The target is an HPt domain-containing protein.

Target sequence: MIDWRRVNELKDEIGEEDFGEVAEIFLEEVDEVIARLRSSPDPALYEQDMHFLKGSALNLGFRGLSEICGQNETDAANGQGHQIQLEPVFTTYEQSKLEFMTKC

Starting binder sequence: SQRPIDEARRRLREEIPSPAIAEIAVRFFERALARGIEAEAAAGREVTEEVVDRVLEHYARIALLLFGPPPNQ

Folding the sequences together gives this model.
Amino acid sequence: MIDWRRVNELKDEIGEEDFGEVAEIFLEEVDEVIARLRSSPDPALYEQDMHFLKGSALNLGFRGLSEICGQNETDAANGQGHQIQLEPVFTTYEQSKLEFMTKC
Amino acid sequence: SQRPIDEARRRLREEIPSPAIAEIAVRFFERALARGIEAEAAAGREVTEEVVDRVLEHYARIALLLFGPPPNQ
């Protein structure tokens, strides 16, 4: 689920001619965090990681991802990080990224 | 020039509350700046100090937009 109003606001702020490359570089940074969570998950870092993913998702309009990461951040902050399932994060990110890249 | 780049890094670190996110924003800024300068050179334009400063400010602003606190948080 993508907030397309937010995406269009970003295009206006960044400029349509730059938006594609900017988004690519930005998503490379998000990809690195996601890759580490897949290969070397560390619950001690979940609050930080979910905070980053929530903020990144909000700023790019990935509303579905931001909601999942926001709940996970809250759970980690309350000492419940052991209950966090990462698979919904991965699935929602990949679906959002695919939809975003298809329509941008 | 190194001074404007160092000032942009400092701005990102000061304006982004999380140090971990600020370092990601600095890395984004450096990657974007390098690509922007390469694009100017590839177009055959002289890469003057004025051009570097303009590209630098453009991507420093974008880094804050993408990694900074959302405006209505």

All structures and effects on binding described here are a computational model's predictions, plausible but not measured.

The first step pairs F28H with I62V, and the predicted result is a large loss of binding relative to the starting design. Originally, F28 on the binder's second helix rests against target V22, I25 and F26, while I62 on its third helix meets target I14 and V22. The variant cannot be placed reliably on the target, so its contacts are unknown. A more polar ring and a shorter side chain probably cover this hydrophobic patch less well, though their effects cannot be separated.

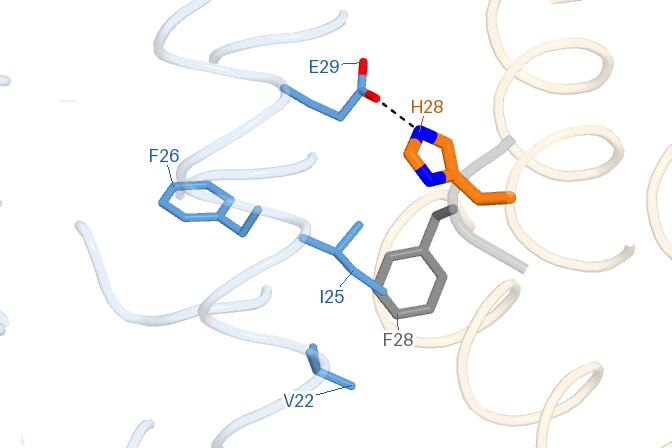
F28H beside target V22, I25, F26 and E29, with the old side chain in gray, the new one in orange and target residues in blue. In every panel, a dashed line is a polar contact in that particular model; the text counts only contacts that most of the models share.

For L66W, the model expects binding to fall sharply. L66, on the third helix, lies against target L10 and F26 and hydrogen bonds through its backbone to target N59. Tryptophan reaches further, adding target I14, F19, V22 and A23, but the binder shifts, and its I21 and F28 leave target F52 and F26, respectively. The bulky ring seems to fit only at the expense of the surrounding interface.

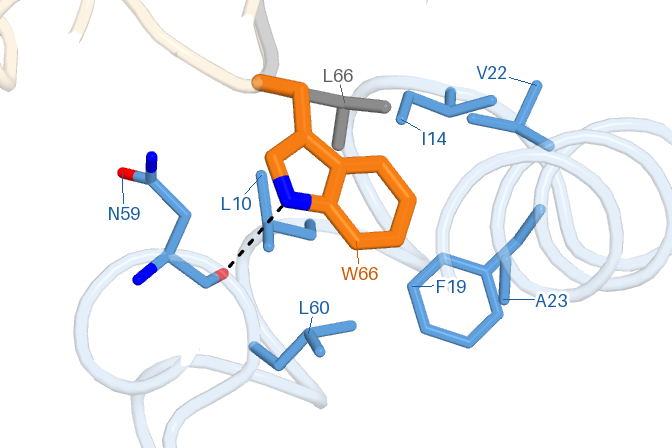
L66W with target L10, I14, F19, V22, A23, N59 and L60, the old binder overlaid on the new pose.

If I24F is made, the binder is predicted to bind less well. On the second helix, I24 sits against target E29 and F52. Phenylalanine keeps F52 but trades E29 for target V33, and binder F67 also loses touch with E29. An aromatic ring may suit this space less well than a compact, branched side chain.

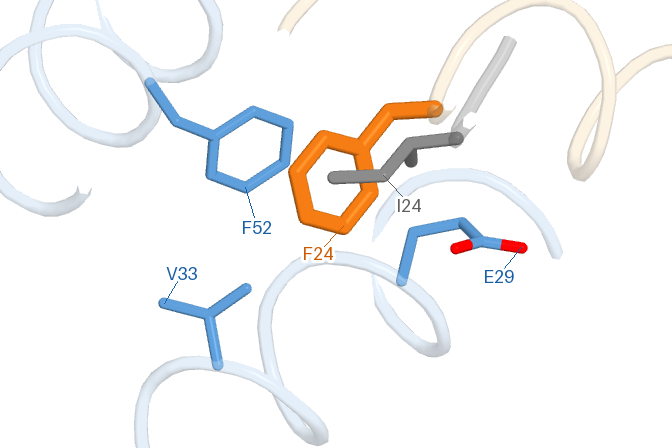
I24F with target E29, V33 and F52.

Together, F67S and G68Q are computed to be strongly unfavorable for binding. F67, at the end of the third helix, contacts target F26, E29 and F52, and the backbone of G68 in the following loop hydrogen bonds to target N59. Serine finds no lasting partner, glutamine only grazes target R6, and the binder shifts. Losing the aromatic packing, the backbone bond or both could account for the drop.

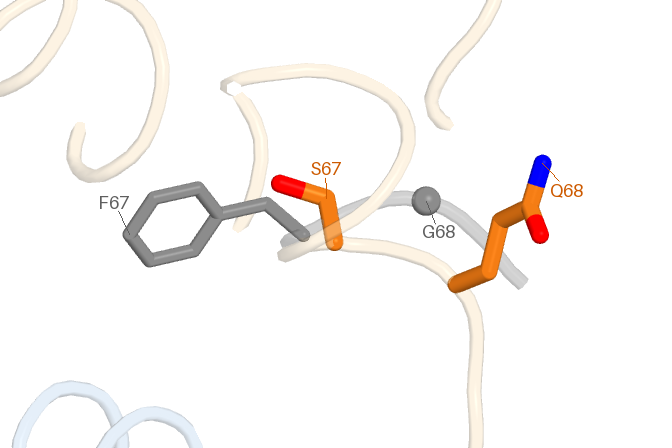
F67S and G68Q, the old binder overlaid on the new pose, with no target residue near enough to draw.

In the variant with R35A and H58Y, predicted recognition of the target is much poorer than in the starting design. R35, on the second helix, lies along target E21 and I25 and forms a salt bridge with E21, which alanine hardly reaches. On the third helix, tyrosine preserves the hydrogen bond from H58 to target D18 and adds one to the backbone of target I14. The cost could come from the missing arginine or from accommodating the larger ring, and this step cannot tell which.

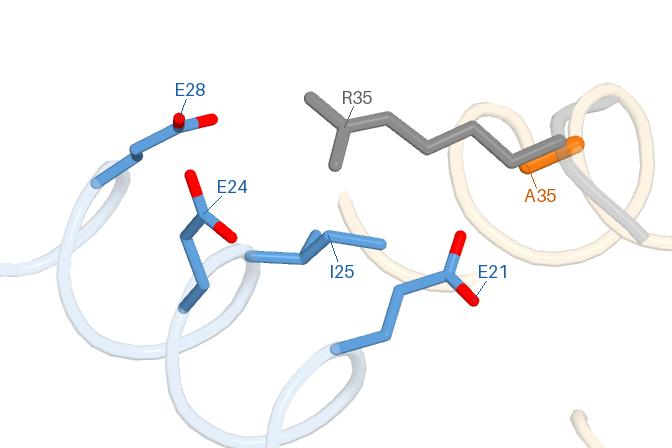
R35A with target E21, E24, I25 and E28.

The next step examines L65Q with L66D, and the computed result is a large loss of binding. These neighboring leucines on the third helix together cover target L10, E13, I14 and F26. After mutation the binder adopts a different pose, with Q65 just brushing target N59 and D66 forming a salt bridge to target R6. The new charge pair is apparently a poor substitute for hydrophobic packing.

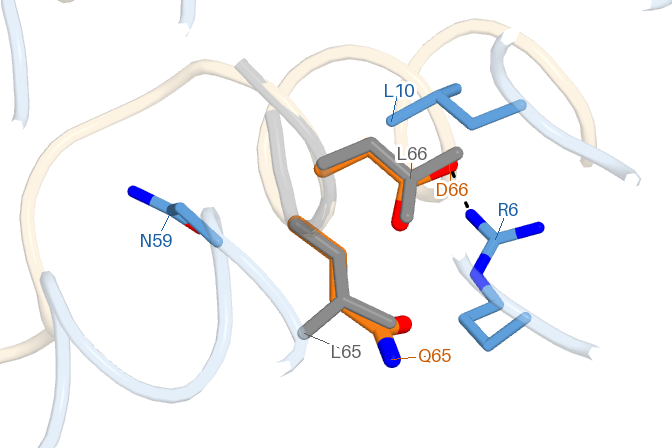
L65Q and L66D with target R6, L10 and N59, the old binder overlaid on the new pose.

For R27P, the model expects a steep fall in binding. R27, on the second helix, forms salt bridges with target E29 and E32. Proline scarcely contacts E29, and binder F67 loses that residue too. Proline also lacks the backbone hydrogen a helix needs, so the damage may come from distorting the helix rather than from removing the charge.

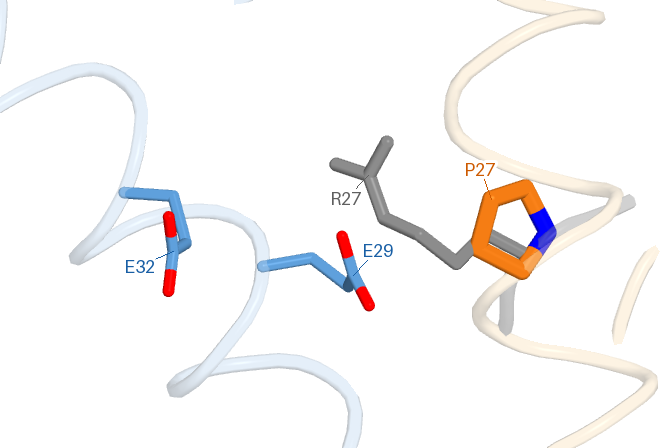
R27P with target E29 and E32.

If R27E is made instead, the binder is expected to bind about as well as the starting design, which remains the best design so far. Glutamate rests against target E29, bringing negative charge close to both E29 and E32, and binder R35 loses its salt bridge to target E21. Tolerance of a full charge reversal suggests that the R27 salt bridges contribute little, and supports a backbone explanation for proline.

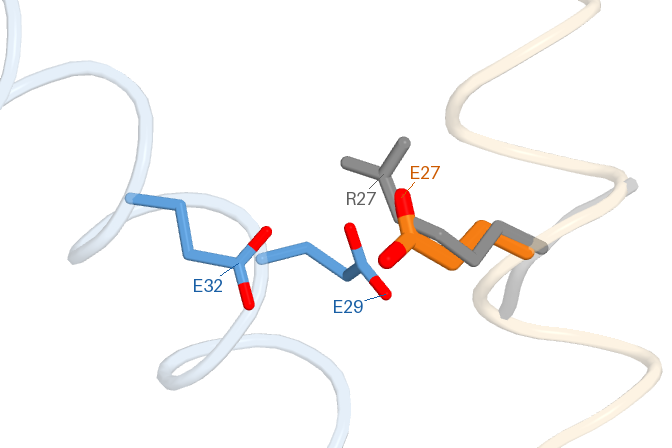
R27E with target E29 and E32.

The combination of R31G and I62M is predicted to be highly unfavorable for binding. R31, on the second helix, lies across target I25 and pairs with the charge of target E29, while binder I62 meets target I14 and V22. The model finds no dependable arrangement for the mutated complex. Glycine removes the side chain and may loosen the helix, and flexible methionine may fit less snugly than isoleucine, but neither can be singled out.

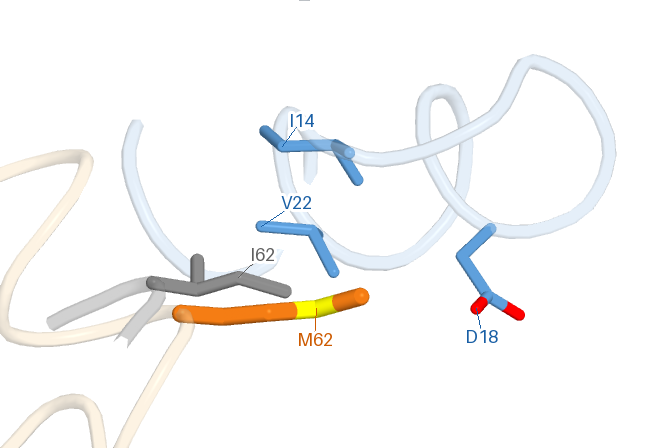
I62M with target I14, D18 and V22.

In the I21T variant, modelled recognition of the target improves over the starting design. Position 21 lies early in the second helix, and isoleucine and threonine both contact target F52. Elsewhere, binder F67 loses target E29, so the contacts do not explain the gain. Threonine keeps a branched shape while being smaller and more polar, which may suit the rim of the interface. I21T is carried forward into the best design so far.

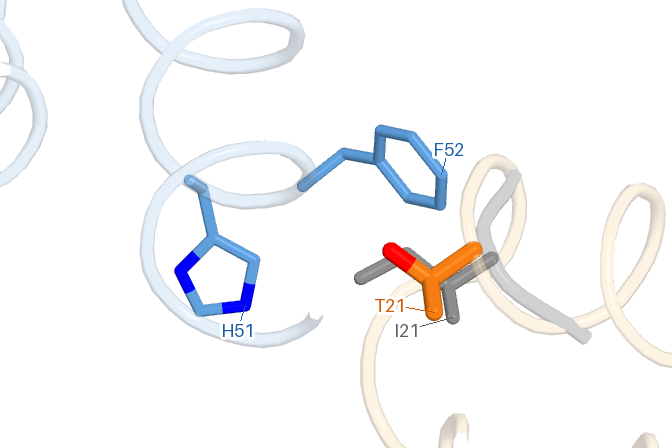
I21T with target H51 and F52.

On this background, the predicted result for I24L is a large loss of binding. Leucine retains target F52 but gives up the contact that isoleucine makes with target E29. New contacts from binder R27, F67 and P70 to target E32, E29 and G55, respectively, do not compensate. As with phenylalanine, hydrophobicity alone seems insufficient, and the shape of isoleucine probably matters.

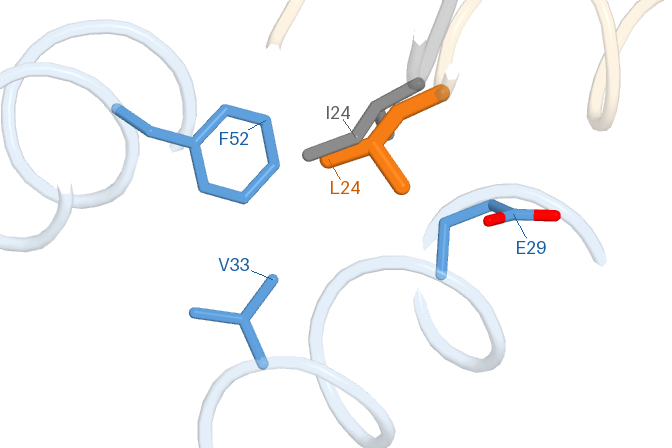
I24L with target E29, V33 and F52.

For F67N, the model expects binding to drop markedly. Asparagine replaces the ring's contacts to target F26 and F52 with a hydrogen bond to target N59. Among other rearrangements, binder T21 comes away from target F52 and binder I24 from target E29. This single mutation suggests that F67 both completes an aromatic cluster and helps seat the second helix.

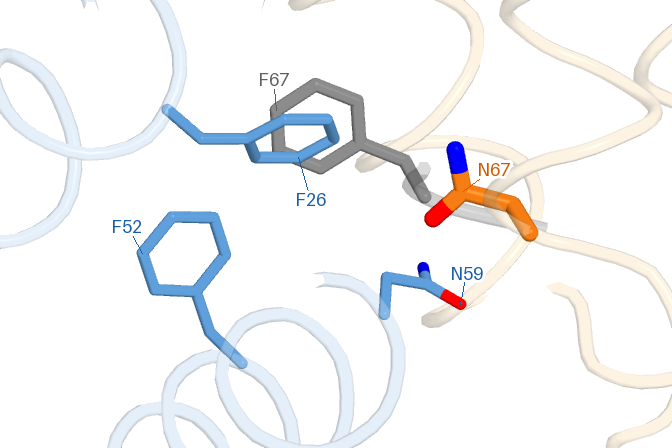
F67N with target F26, F52 and N59.

If T21M and R27H are made together, the binder is predicted to bind far worse than the best design so far. Methionine still touches target F52, histidine turns the salt bridge with target E29 into a hydrogen bond and a packing contact, and binder R31 gains target E28. These modest changes do not explain so large a loss. A long side chain may be unwelcome at position 21, but neither mutation is tested alone.

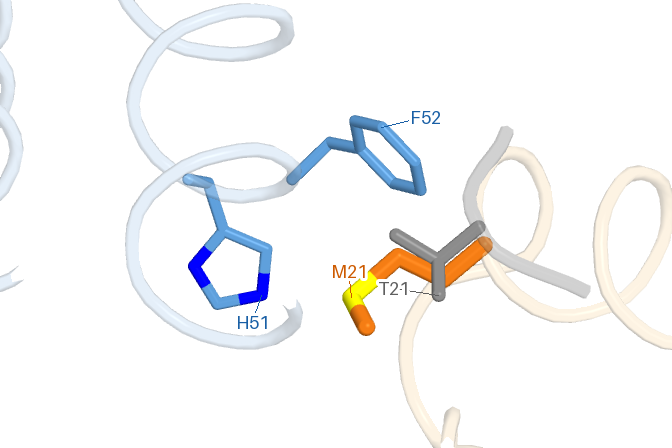
T21M with target H51 and F52.

R35A combined with Y59R is computed to be favorable for binding. Alanine still touches target E21 but gives up the arginine's contact with target I25 and its salt bridges to target E21, E24 and E28. On the third helix, Y59 only skims target D18 and V22, whereas R59 forms salt bridges with D18 and E21. Binder H58 now rests against D18 and hydrogen bonds to the backbone of target I14 instead. Positive charge may serve this acidic patch better from position 59 than from 35, although the gain belongs to the pair. Both mutations join I21T in the best design so far.

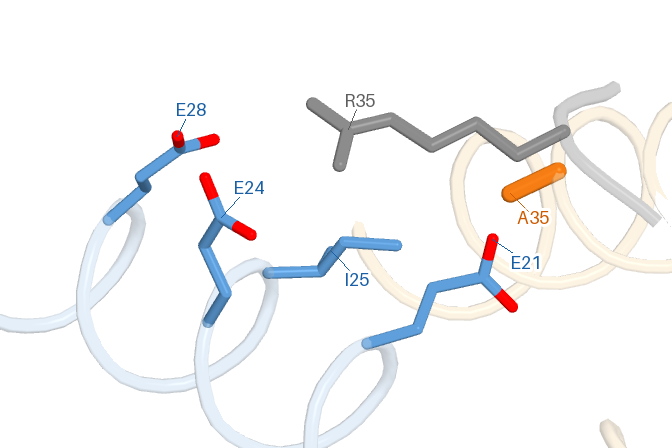
R35A with target E21, E24, I25 and E28.

With L66Y and F67Y, predicted recognition of the target is much poorer than in the best design so far. Y66 keeps the leucine's contacts and also presses against target N59, while Y67 holds target F26 but loses F52. Binder T21 leaves F52 as well, and the backbone bond from binder G68 to N59 disappears. The added bulk and hydroxyl groups are probably hard to accommodate on this largely nonpolar surface.

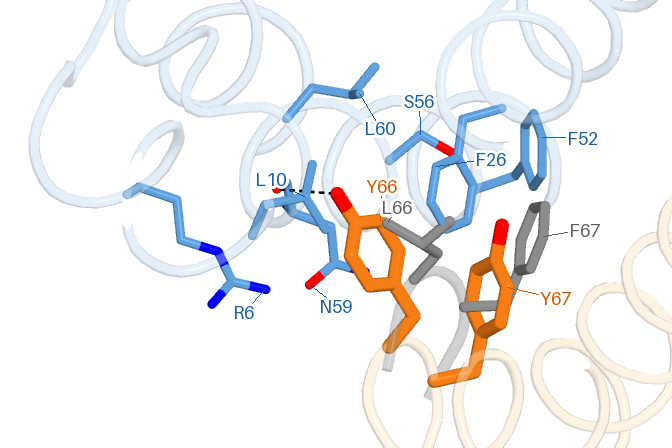
L66Y and F67Y with target R6, L10, F26, F52, S56, N59 and L60.

Another step examines I24V with L66Q, and the modelled result is a heavy loss of binding. Valine maintains the contacts with target E29 and F52, while glutamine keeps target F26 and the backbone bond to N59 but loses target L10. Binder T21, I62 and G68 also part from target F52, V22 and N59, respectively. A polar amide in a hydrophobic site is a plausible cause, though the smaller valine may contribute.

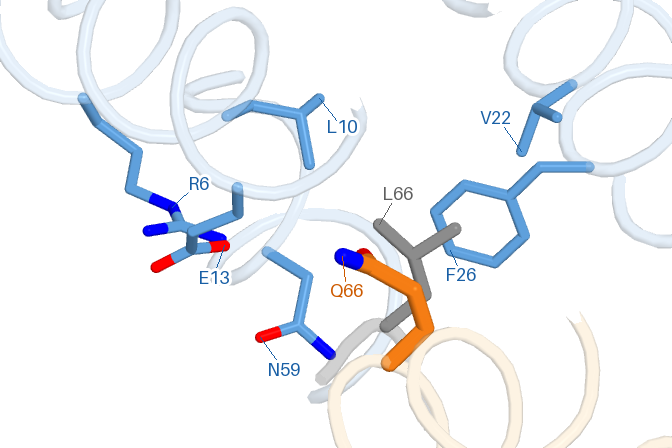
L66Q with target R6, L10, E13, V22, F26 and N59.

For L66T alone, the model expects binding to fall a long way. Threonine loses the leucine's packing against target L10 and F26, and its backbone bonds to target R6 instead of N59. The binder shifts, drawing its T21 off target F52 and its I24 off target E29. Threonine appears too short and polar for a site where tryptophan appears too large.

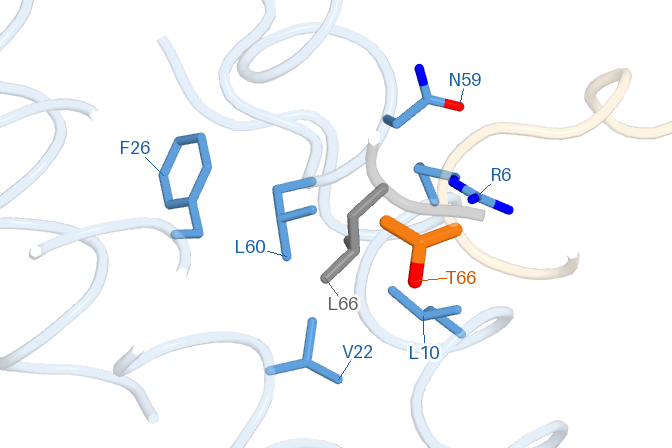
L66T with target R6, L10, V22, F26, N59 and L60, the old binder overlaid on the new pose.

F28I with G68D is predicted to be very unfavorable for binding. Isoleucine touches target F26 and E29 but no longer covers V22 and I25 as phenylalanine does. Aspartate loses the glycine's backbone bond to target N59 and makes no stable contact, and binder T21 and I24 again slip from target F52 and E29. Reduced hydrophobic coverage and a less adaptable loop could each play a part.

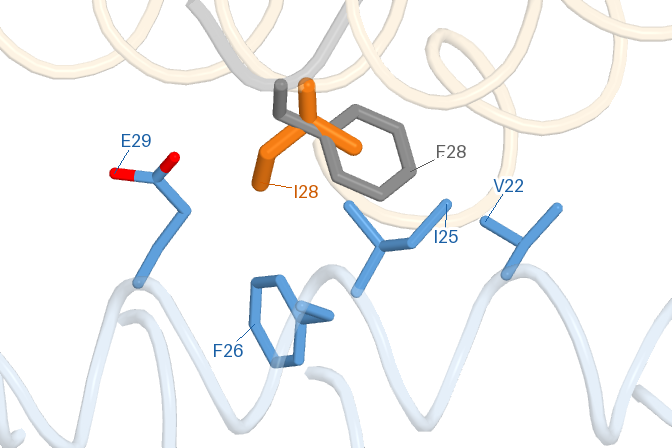
F28I with target V22, I25, F26 and E29.

The best design overall carries I21T, R35A and Y59R. It is predicted to bind far better than the starting design, and its interface is modelled with confidence.

Final binder sequence: SQRPIDEARRRLREEIPSPATAEIAVRFFERALAAGIEAEAAAGREVTEEVVDRVLEHRARIALLLFGPPPNQ

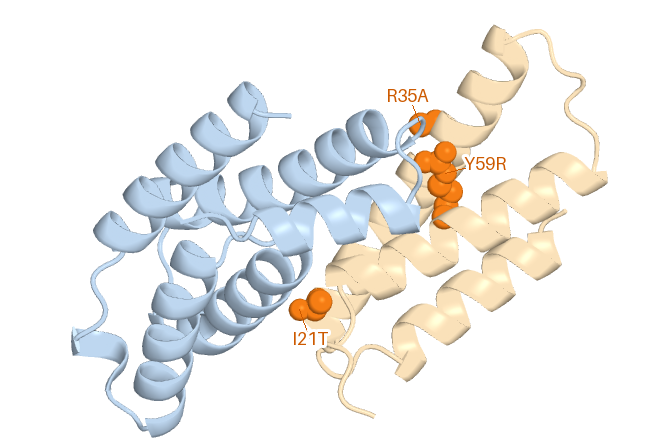
The whole final complex, with the target in pale blue, the binder in pale orange and the side chains that differ from the start as orange spheres.

Against this target, the predictions favor a closely fitted hydrophobic center. On the binder, that means isoleucine at 24 against target E29 and F52, leucine at 66 against target L10 and F26, and phenylalanine at 67 against target F26 and F52. Binder F28, I62 and L65 extend the packing toward target I25, V22, I14 and E13, and the backbone of binder G68 bonds to target N59. These also look worth keeping, though the evidence comes only from paired mutations.

Around that center, the predictions favor a small, polar threonine at binder position 21, and arginine at 59 facing target D18 and E21 together with alanine at 35. The retained binder R31 complements target E28 and E29, while position 27 tolerates either charge. The predictions disfavor proline within the second helix, and side chains at the center that are bulkier, more polar or differently branched, even when they bring new contacts.